# Side chains at the interface of a dioxygenase minibinder

The target is a 2OG-Fe dioxygenase family protein from Pseudonocardiaceae.

Target sequence: MAFDFPVPAGEELHLYRKRLDTDGYLVVSDDELGLPGARLREHLLSTYFTPDVLRCYPGDIPADRERARDVVEYAWDGETPVLTEHSEIAIEDRGGRPGRREYARTPVAHDPLFASWIRAALGLIPEGRRQLRGTFGVNLFRTFTNVVTRPHADGEEFVFVYVVDRAGAGAETSLFRPGAPGTAVHTQRLEPGQLIVFEDARFLHTASPLIAPDGGRARRDALVCTVDHPQTYGLG

Starting minibinder sequence: SEEERRALRVLLRFRKALREFAEKVARGEMSGKADDSDVPIEEILGDDPEDKRLLAFAWQNFDIEDLERKVEQVRKELQ

Predicted complex (target, then binder):
């Protein structure tokens, strides 16, 4: 029955890895990664994007954004990363802000659906670019406010943005080459289920704001995740 | 329509501002650090609530590929 088997995930992942390596960014959907996208997104909404998990941090910009965080340790064991909970969820901000911030913890490494997404995301990293072990920082953001994120770099190796749900207009991501910034390399409005991953050192990136339609409130539920070098966070 | 055209002009202005910021960051004239990058939309568009409405209209009513083409048409008309 060989002709009727699905295309192996490894062959598609190889193509995605090559595009990421070549272009420095990639847009794919959860379904294209072989994830049960609708079920995954429903699970994330019902389990994590809730008042019991998310908090506002008034010092955040925007101040009304609700968030939670986890830090997952990964270690590559052949082709599959082994995931464990990092003992500490507060990590030094890499965008130039000194000090450490404490966040509401939401452990995700042992949730099978969430872990499947994390492994798929890590699997997009080209093999020559991987660290044997490191951290995958997971931020859960529920965003309401009209804030523009001007072109910037986060000081991470790879940044992942995955949209779980949205209501409202905007929230476009644009990538600019620092050496030739006059034209955006790519502009993407991420829909639920879509993921963009990009190499932070190759681009300045932006986010357009969420804008409420007439008579409503805008909202975007997203995972914003980072992979970094172990030495950057003092991890082994 | 006339509302569509107005909305595309606002989007063009917004995208031009982002391009100009990227140029300033590349020249070292503006900080490219994440901590310094989040600003209210009013810093870019000003305080006219109609501009925000029109920007939202553009994003709601056009596919991204169609939007790029339509913005380019409006850019040519203004130049």
């Amino acid at each position: 029955m060989a002709f009727d088997f699905p295309v192996p995930a490894g062959e598609e992942l190889h193509l995605y890895r090559k595009r990421l390596d070549t272009d420095g960014y990639l847009v794919v959907s959860d379904d294209e990664l072989g994830l049960p996208g609708a079920r995954l997104r429903e699970h994330l909404l019902s389990t994590y994007f809730t008042p019991d998990v998310l908090r506002c941090y008034p010092g955040d910009i925007p101040a009304d954004r609700e968030r939670a965080r986890d830090v997952v340790e990964y270690a590559w064991d052949g082709e599959t990363p082994v995931l464990t909970e990092h003992s500490e969820i507060a990590i030094e901000d890499r965008g130039g802000r000194p000090g450490r911030r404490e966040y509401a913890r939401t452990p995700v490494a042992h949730d099978p659906l969430f872990a499947s997404w994390i492994r798929a995301a890590l699997g997009l990293i080209p093999e020559g670019r991987r660290q044997l072990r490191g951290t995958f920082g997971v931020n859960l953001f529920r965003t309401f406010t009209n804030v523009v994120t001007r072109p910037h770099a986060d000081g991470e190796e790879f940044v992942f943005v995955y949209v779980v749900d949205r209501a409202g207009a905007g929230a476009e991501t644009s990538l600019f080459r620092p050496g030739a910034p006059g034209t955006a390399v790519h502009t993407q409005r991420l829909e639920p289920g879509q993921l963009i991953v990009f190499e932070d050192a190759r681009f300045l990136h932006t986010a357009s704001p969420l804008i409420a339609p007439d008579g409503g409130r805008a909202r975007r539920d997203a995972l914003v995740c980072t992979v970094d070098h172990p030495q950057t966070y003092g991890l082994g | 329509s006339e509302e569509e055209r107005r909305a595309l002009r606002v989007l063009l202005r917004f995208r031009k501002a982002l391009r100009e910021f990227a140029e300033k960051v590349a020249r070292g004239e503006m900080s490219g650090k994440a901590d310094d990058s989040d600003v209210p939309i009013e810093e870019i568009l000003g305080d006219d609530p109609e501009d925000k409405r029109l920007l939202a209209f553009a994003w709601q009513n056009f596919d991204i590929e169609d939007l790029e083409r339509k913005v380019e048409q409006v850019r040519k008309e203004l130049q």

All structures and binding effects here are computed predictions, with no experimental measurements behind them.

## Helix 1 and the short strand

The first candidate makes two changes to the binder, R19→E and D63→T. R19, in helix 1, hydrogen bonds to the backbone of target G182, while D63 has no lasting partner. The pair comes out far ahead of the start in the prediction, and both changes are kept. E19 rests against target F176 and T183, and T63 grazes target R189. Binder L18 also reaches F176 and binder E23 takes over the G182 bond, suggesting a better-seated helix.

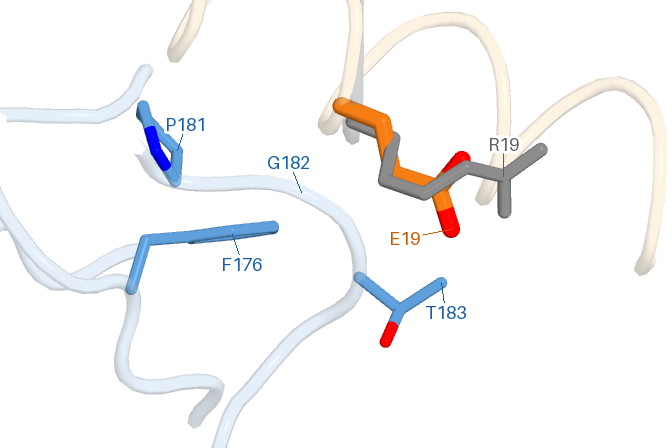
R19→E near target F176, G182 and T183, with the old side chain in gray, the new one in orange and target residues in blue. Throughout, dashed lines are the polar contacts of just the one model drawn; only those that persist from model to model count as bonds in the text.

Next come R15→N and D36→W. R15 forms a salt bridge with target E172, and the backbone of D36 hydrogen bonds to target R150. By the model, this candidate is far less likely to bind than the best design so far. It cannot be placed reliably on the target, so there are no new contacts to interpret. The missing charge or the added bulk could be responsible.

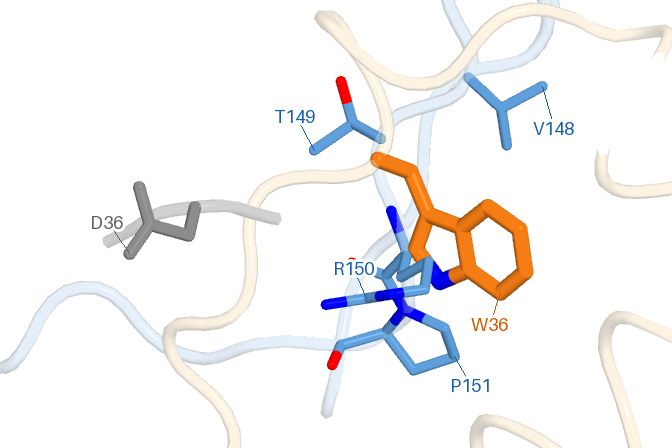
D36→W laid onto the earlier design's pose, beside target T149, R150 and P151.

F21→E replaces a ring lying against target R150 and P151, while D38→A removes a strand side chain that touches target I61 and V147 and hydrogen bonds to T149. Together they are predicted to be neutral, and the pair is set aside. E21 keeps both neighbors and adds a salt bridge to R150, whereas A38 retains only I61. A gain and a loss may cancel, or both may matter little.

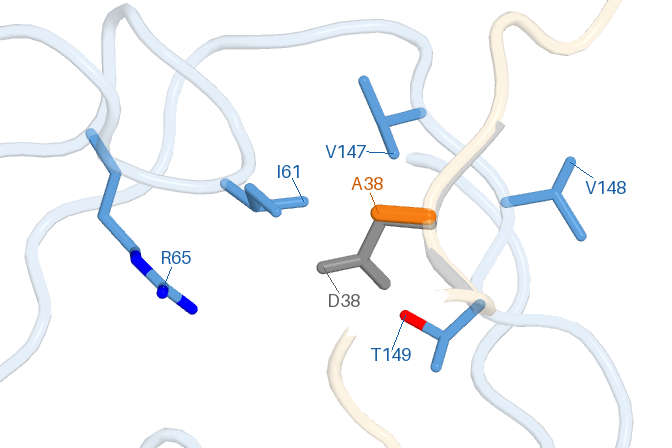
D38→A beside target I61, V147 and T149.

D38→A returns, removing the same bond to target T149, this time with E68→N at a helix 4 position that only brushes target T187. The combination is computed to be favorable and becomes the best design so far. N68 hydrogen bonds to the T187 backbone and binder I64 gains contact with target Q188, while A38 makes only glancing contacts. A better-anchored helix 4 is a plausible reason.

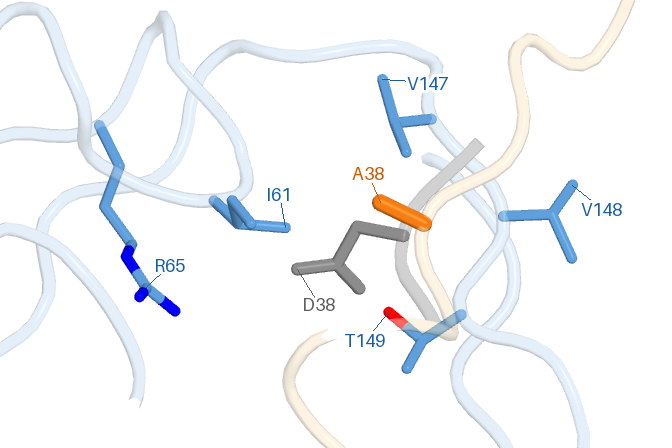
D38→A with target I61, R65 and the stretch from V147 to T149.

## The helices facing target E172 and V148

The next candidate combines W59→F and I64→E. Binder W59 spreads across target A169, G170, E172, S208, P209 and I211 and hydrogen bonds to E172. Binder I64 touches target E172 and T187 through R189. The pair falls behind in the prediction and is dropped. E64 bonds to the backbone of target Q188 and R189, but F59 loses S208, P209 and the E172 hydrogen bond. Phenylalanine is smaller and lacks tryptophan's ring NH, which may explain the cost.

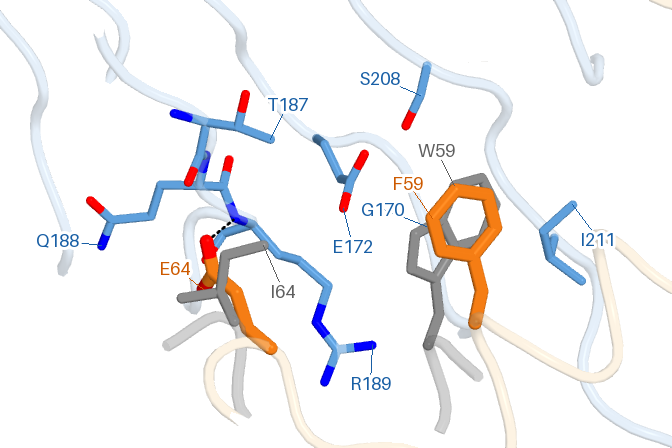
W59→F and I64→E among target E172, Q188, R189 and I211.

E19→K reverses a charge beside target F176 and T183. With it, I41→N alters a residue that sits against target N146, V148 and P209 and shares a backbone hydrogen bond with N146. The result is predicted to be strongly deleterious. K19 trades F176 for target G182, and N41 bonds to the V148 backbone but keeps only P209 of its former packing. Lost hydrophobic contact could contribute, as could the return of a positive charge at position 19.

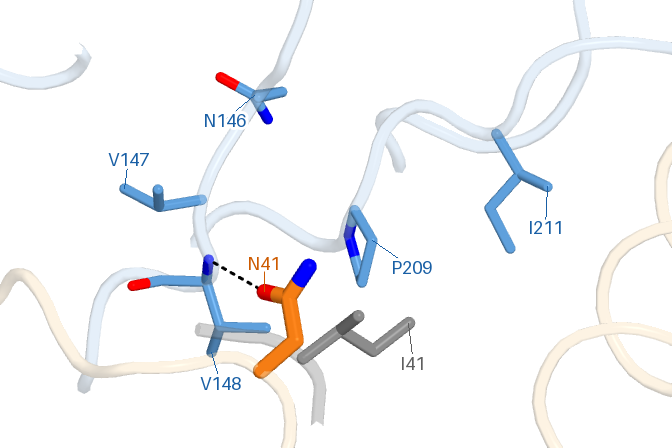
I41→N beside target N146, V148 and P209.

Another candidate pairs M30→W, where methionine leans on target R150, with W59→Q, where tryptophan spans the patch between target G170 and I211. By the model, it is less likely to bind. W30 only skims target R150 and P151. Q59 preserves the hydrogen bonds to target E172 and R189 but covers much less surface, which suggests that polar contacts cannot replace the broad ring.

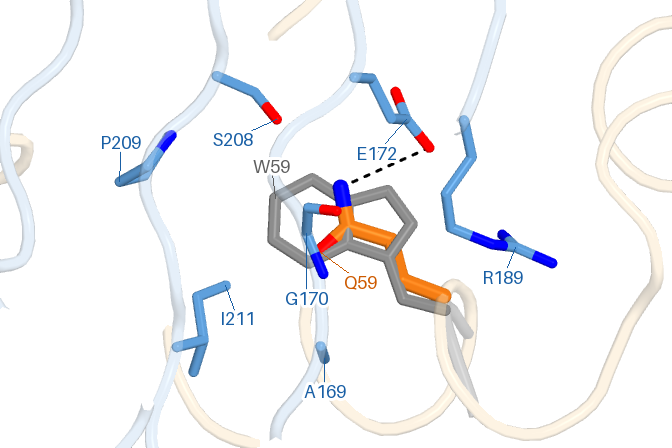
W59→Q among target G170, E172, S208 and I211.

L11→Y and L67→I alter two peripheral leucines, both in faint contact with target E172, and L67 also with target R189. The pair is computed to be unfavorable. I67 stays marginal, while Y11 presses against E172 and hydrogen bonds to it. Binder R15 loses its salt bridge there, so the tyrosine may be displacing a more valuable partner.

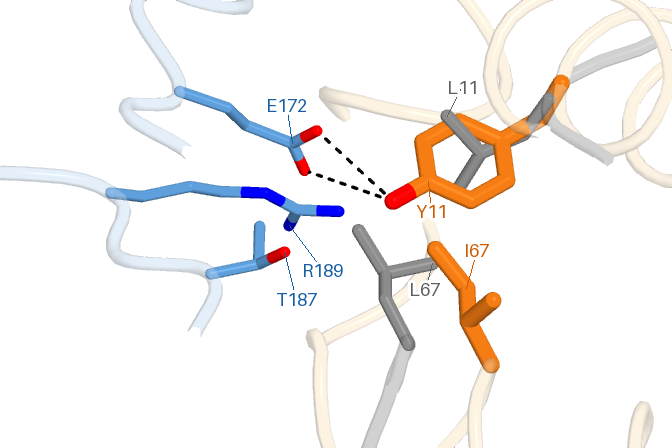
L11→Y and L67→I near target E172, T187 and R189.

## The loop along target H152, and the nearby helices

F21→A removes the ring beside target R150 and P151, and S37→K lengthens a loop residue tucked against target T149, R150 and H152. This candidate comes out behind in the prediction. K37 gains a salt bridge to target D154, yet binder positions 21, 30 and 37 all stop packing against R150. Arginine's long side chain offers surface as well as charge, and losing that surface may outweigh the new ion pair.

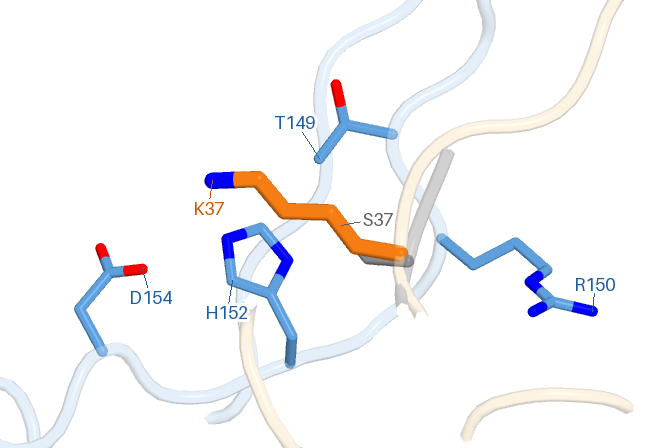
S37→K with target T149, R150, H152 and D154.

R15→Q takes the charge from the partner of target E172, while K33→A trims a lysine lightly touching target H152 and A153. The model makes this candidate far less likely to bind. A33 meets target G95, but Q15 finds no stable partner, and binder I64 loses target E172, Q188 and R189. The salt bridge may help hold that whole region in place.

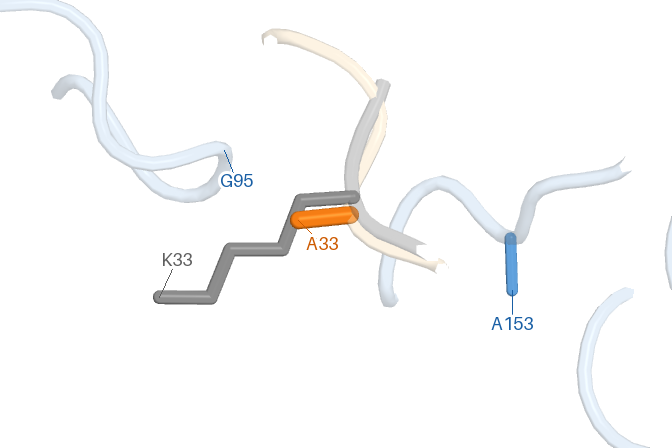
K33→A near target G95 and A153.

The following changes are E23→D, shortening a residue that contacts target P181 and G182, and S37→L, enlarging the serine beside target T149, R150 and H152. They are predicted to be deleterious. D23 preserves its contacts. L37 keeps the backbone bond to R150 but packs only against H152, which binder A34 no longer reaches. Leucine may be too bulky for this part of the loop.

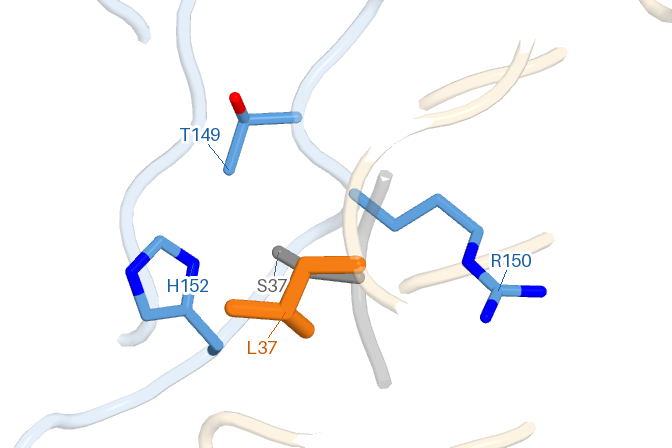
S37→L beside target T149, R150 and H152.

S37→A shrinks that same serine, and E42→D shortens a side chain that hydrogen bonds to target N146. The candidate comes out about level in the prediction and is not adopted. A37 gives up target T149 but holds on to R150 and H152, while D42 has no persistent contact. Neither the serine hydroxyl nor the glutamate's hydrogen bond appears essential.

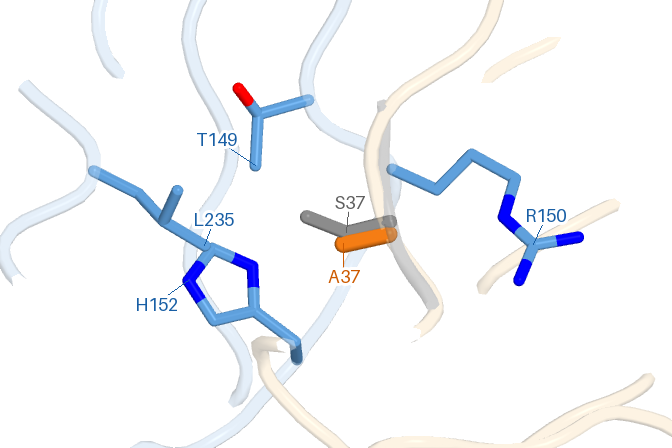
S37→A with target T149, R150 and H152.

## Helices 1 and 4, and the strand along target V148

R15→Q now appears with N68→H. The old residues supply the salt bridge to target E172 and a hydrogen bond to the backbone of target T187. The pair is computed to be strongly unfavorable. Neither replacement keeps a steady hold on the target. Both losses may count, though the repeated large setbacks with an amide at position 15 point toward the arginine.

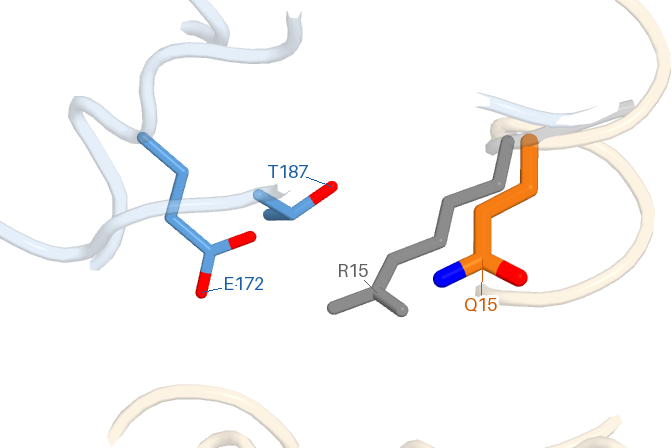
R15→Q near target E172 and T187.

F14→Y adds a hydroxyl to a ring touching target V148 and S208, and I64→S puts a small polar residue where isoleucine meets target E172 and T187 through R189. These changes are predicted to be beneficial, and both join the best design so far. Y14 retains only S208. S64 touches Q188 and hydrogen bonds to the R189 backbone, and binder W59 now packs against R189 too. A closer fit there may be the reason, although neither change is tested alone.

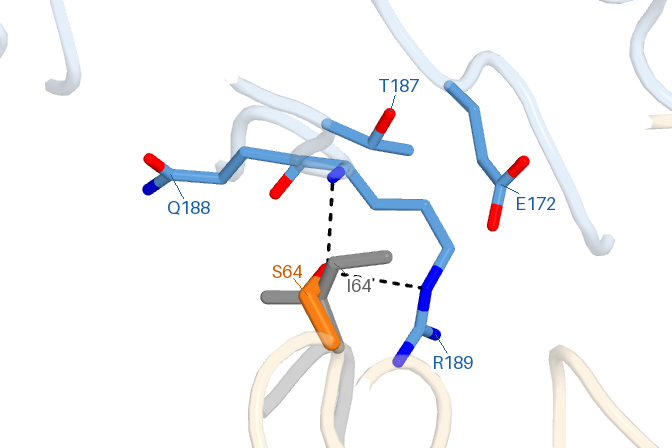
I64→S among target E172, T187, Q188 and R189.

On that background, A34→H enlarges a residue resting on target H152. V39→D adds charge to a strand position that pairs with the backbone of target V148 and touches R150. The candidate is less likely to bind, by the model. H34 gains target T149 and a hydrogen bond to H152, but D39 loses the strand pairing and the binder shifts. Aspartate generally suits strands less well than valine, which could explain the slip.

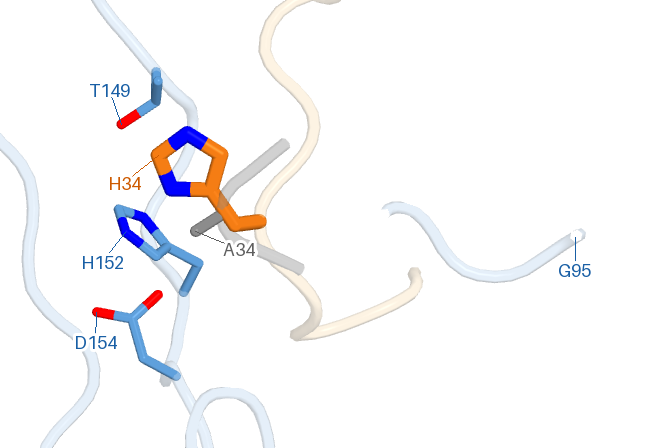
A34→H beside target T149, H152 and D154.

R15→H changes the salt bridge partner of target E172, while E23→Y replaces the glutamate that touches target P181 and bonds to G182. The prediction puts this pair behind. H15 manages a hydrogen bond to E172, Y23 scarcely reaches P181, and binder I41 loses target N146. Histidine, shorter and mostly uncharged, is probably only a partial substitute for arginine.

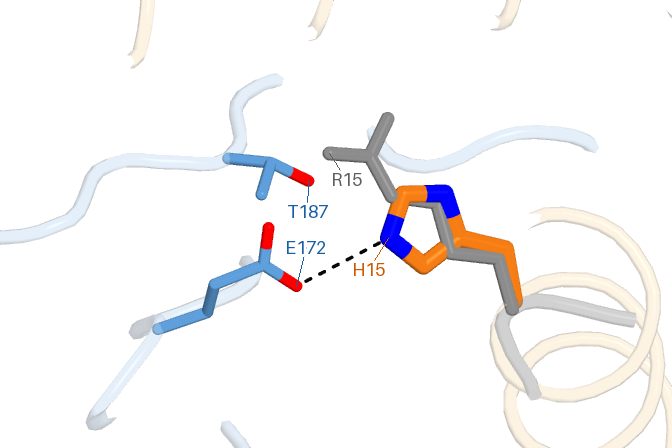
R15→H near target E172 and T187.

## The whole interface

The best design overall carries F14→Y, R19→E, D38→A, D63→T, I64→S and E68→N, and comes out far ahead of the start in the prediction.

Final sequence: SEEERRALRVLLRYRKALEEFAEKVARGEMSGKADDSAVPIEEILGDDPEDKRLLAFAWQNFTSEDLNRKVEQVRKELQ

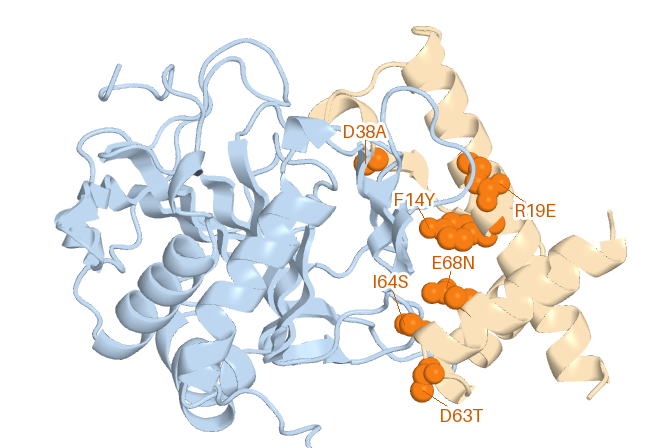
The final complex, with the target in pale blue, the binder in pale orange and side chains that differ from the start as orange spheres.

Because the changes come in pairs, the preferences of single positions are inferences. The predictions most consistently favor two binder residues around target E172: arginine at 15 for its salt bridge, and tryptophan at 59 for its hydrogen bond and broad surface. Along target N146 to H152, they favor backbone pairing supported by hydrophobic binder residues V39 and I41, with F21 and M30 against target R150 and a small serine or alanine at 37.

Toward the edges, the predictions favor glutamates at binder positions 19 and 23, facing target F176 to T183, and compact polar residues at 64 and 68 that reach the backbone of target R189 and T187. They disfavor removing or displacing binder R15, shrinking W59, and putting positive charge at 19, bulk at 37 or short polar side chains at 39 and 41. On this target, an added hydrogen bond or salt bridge is not expected to make up for disturbing those anchors.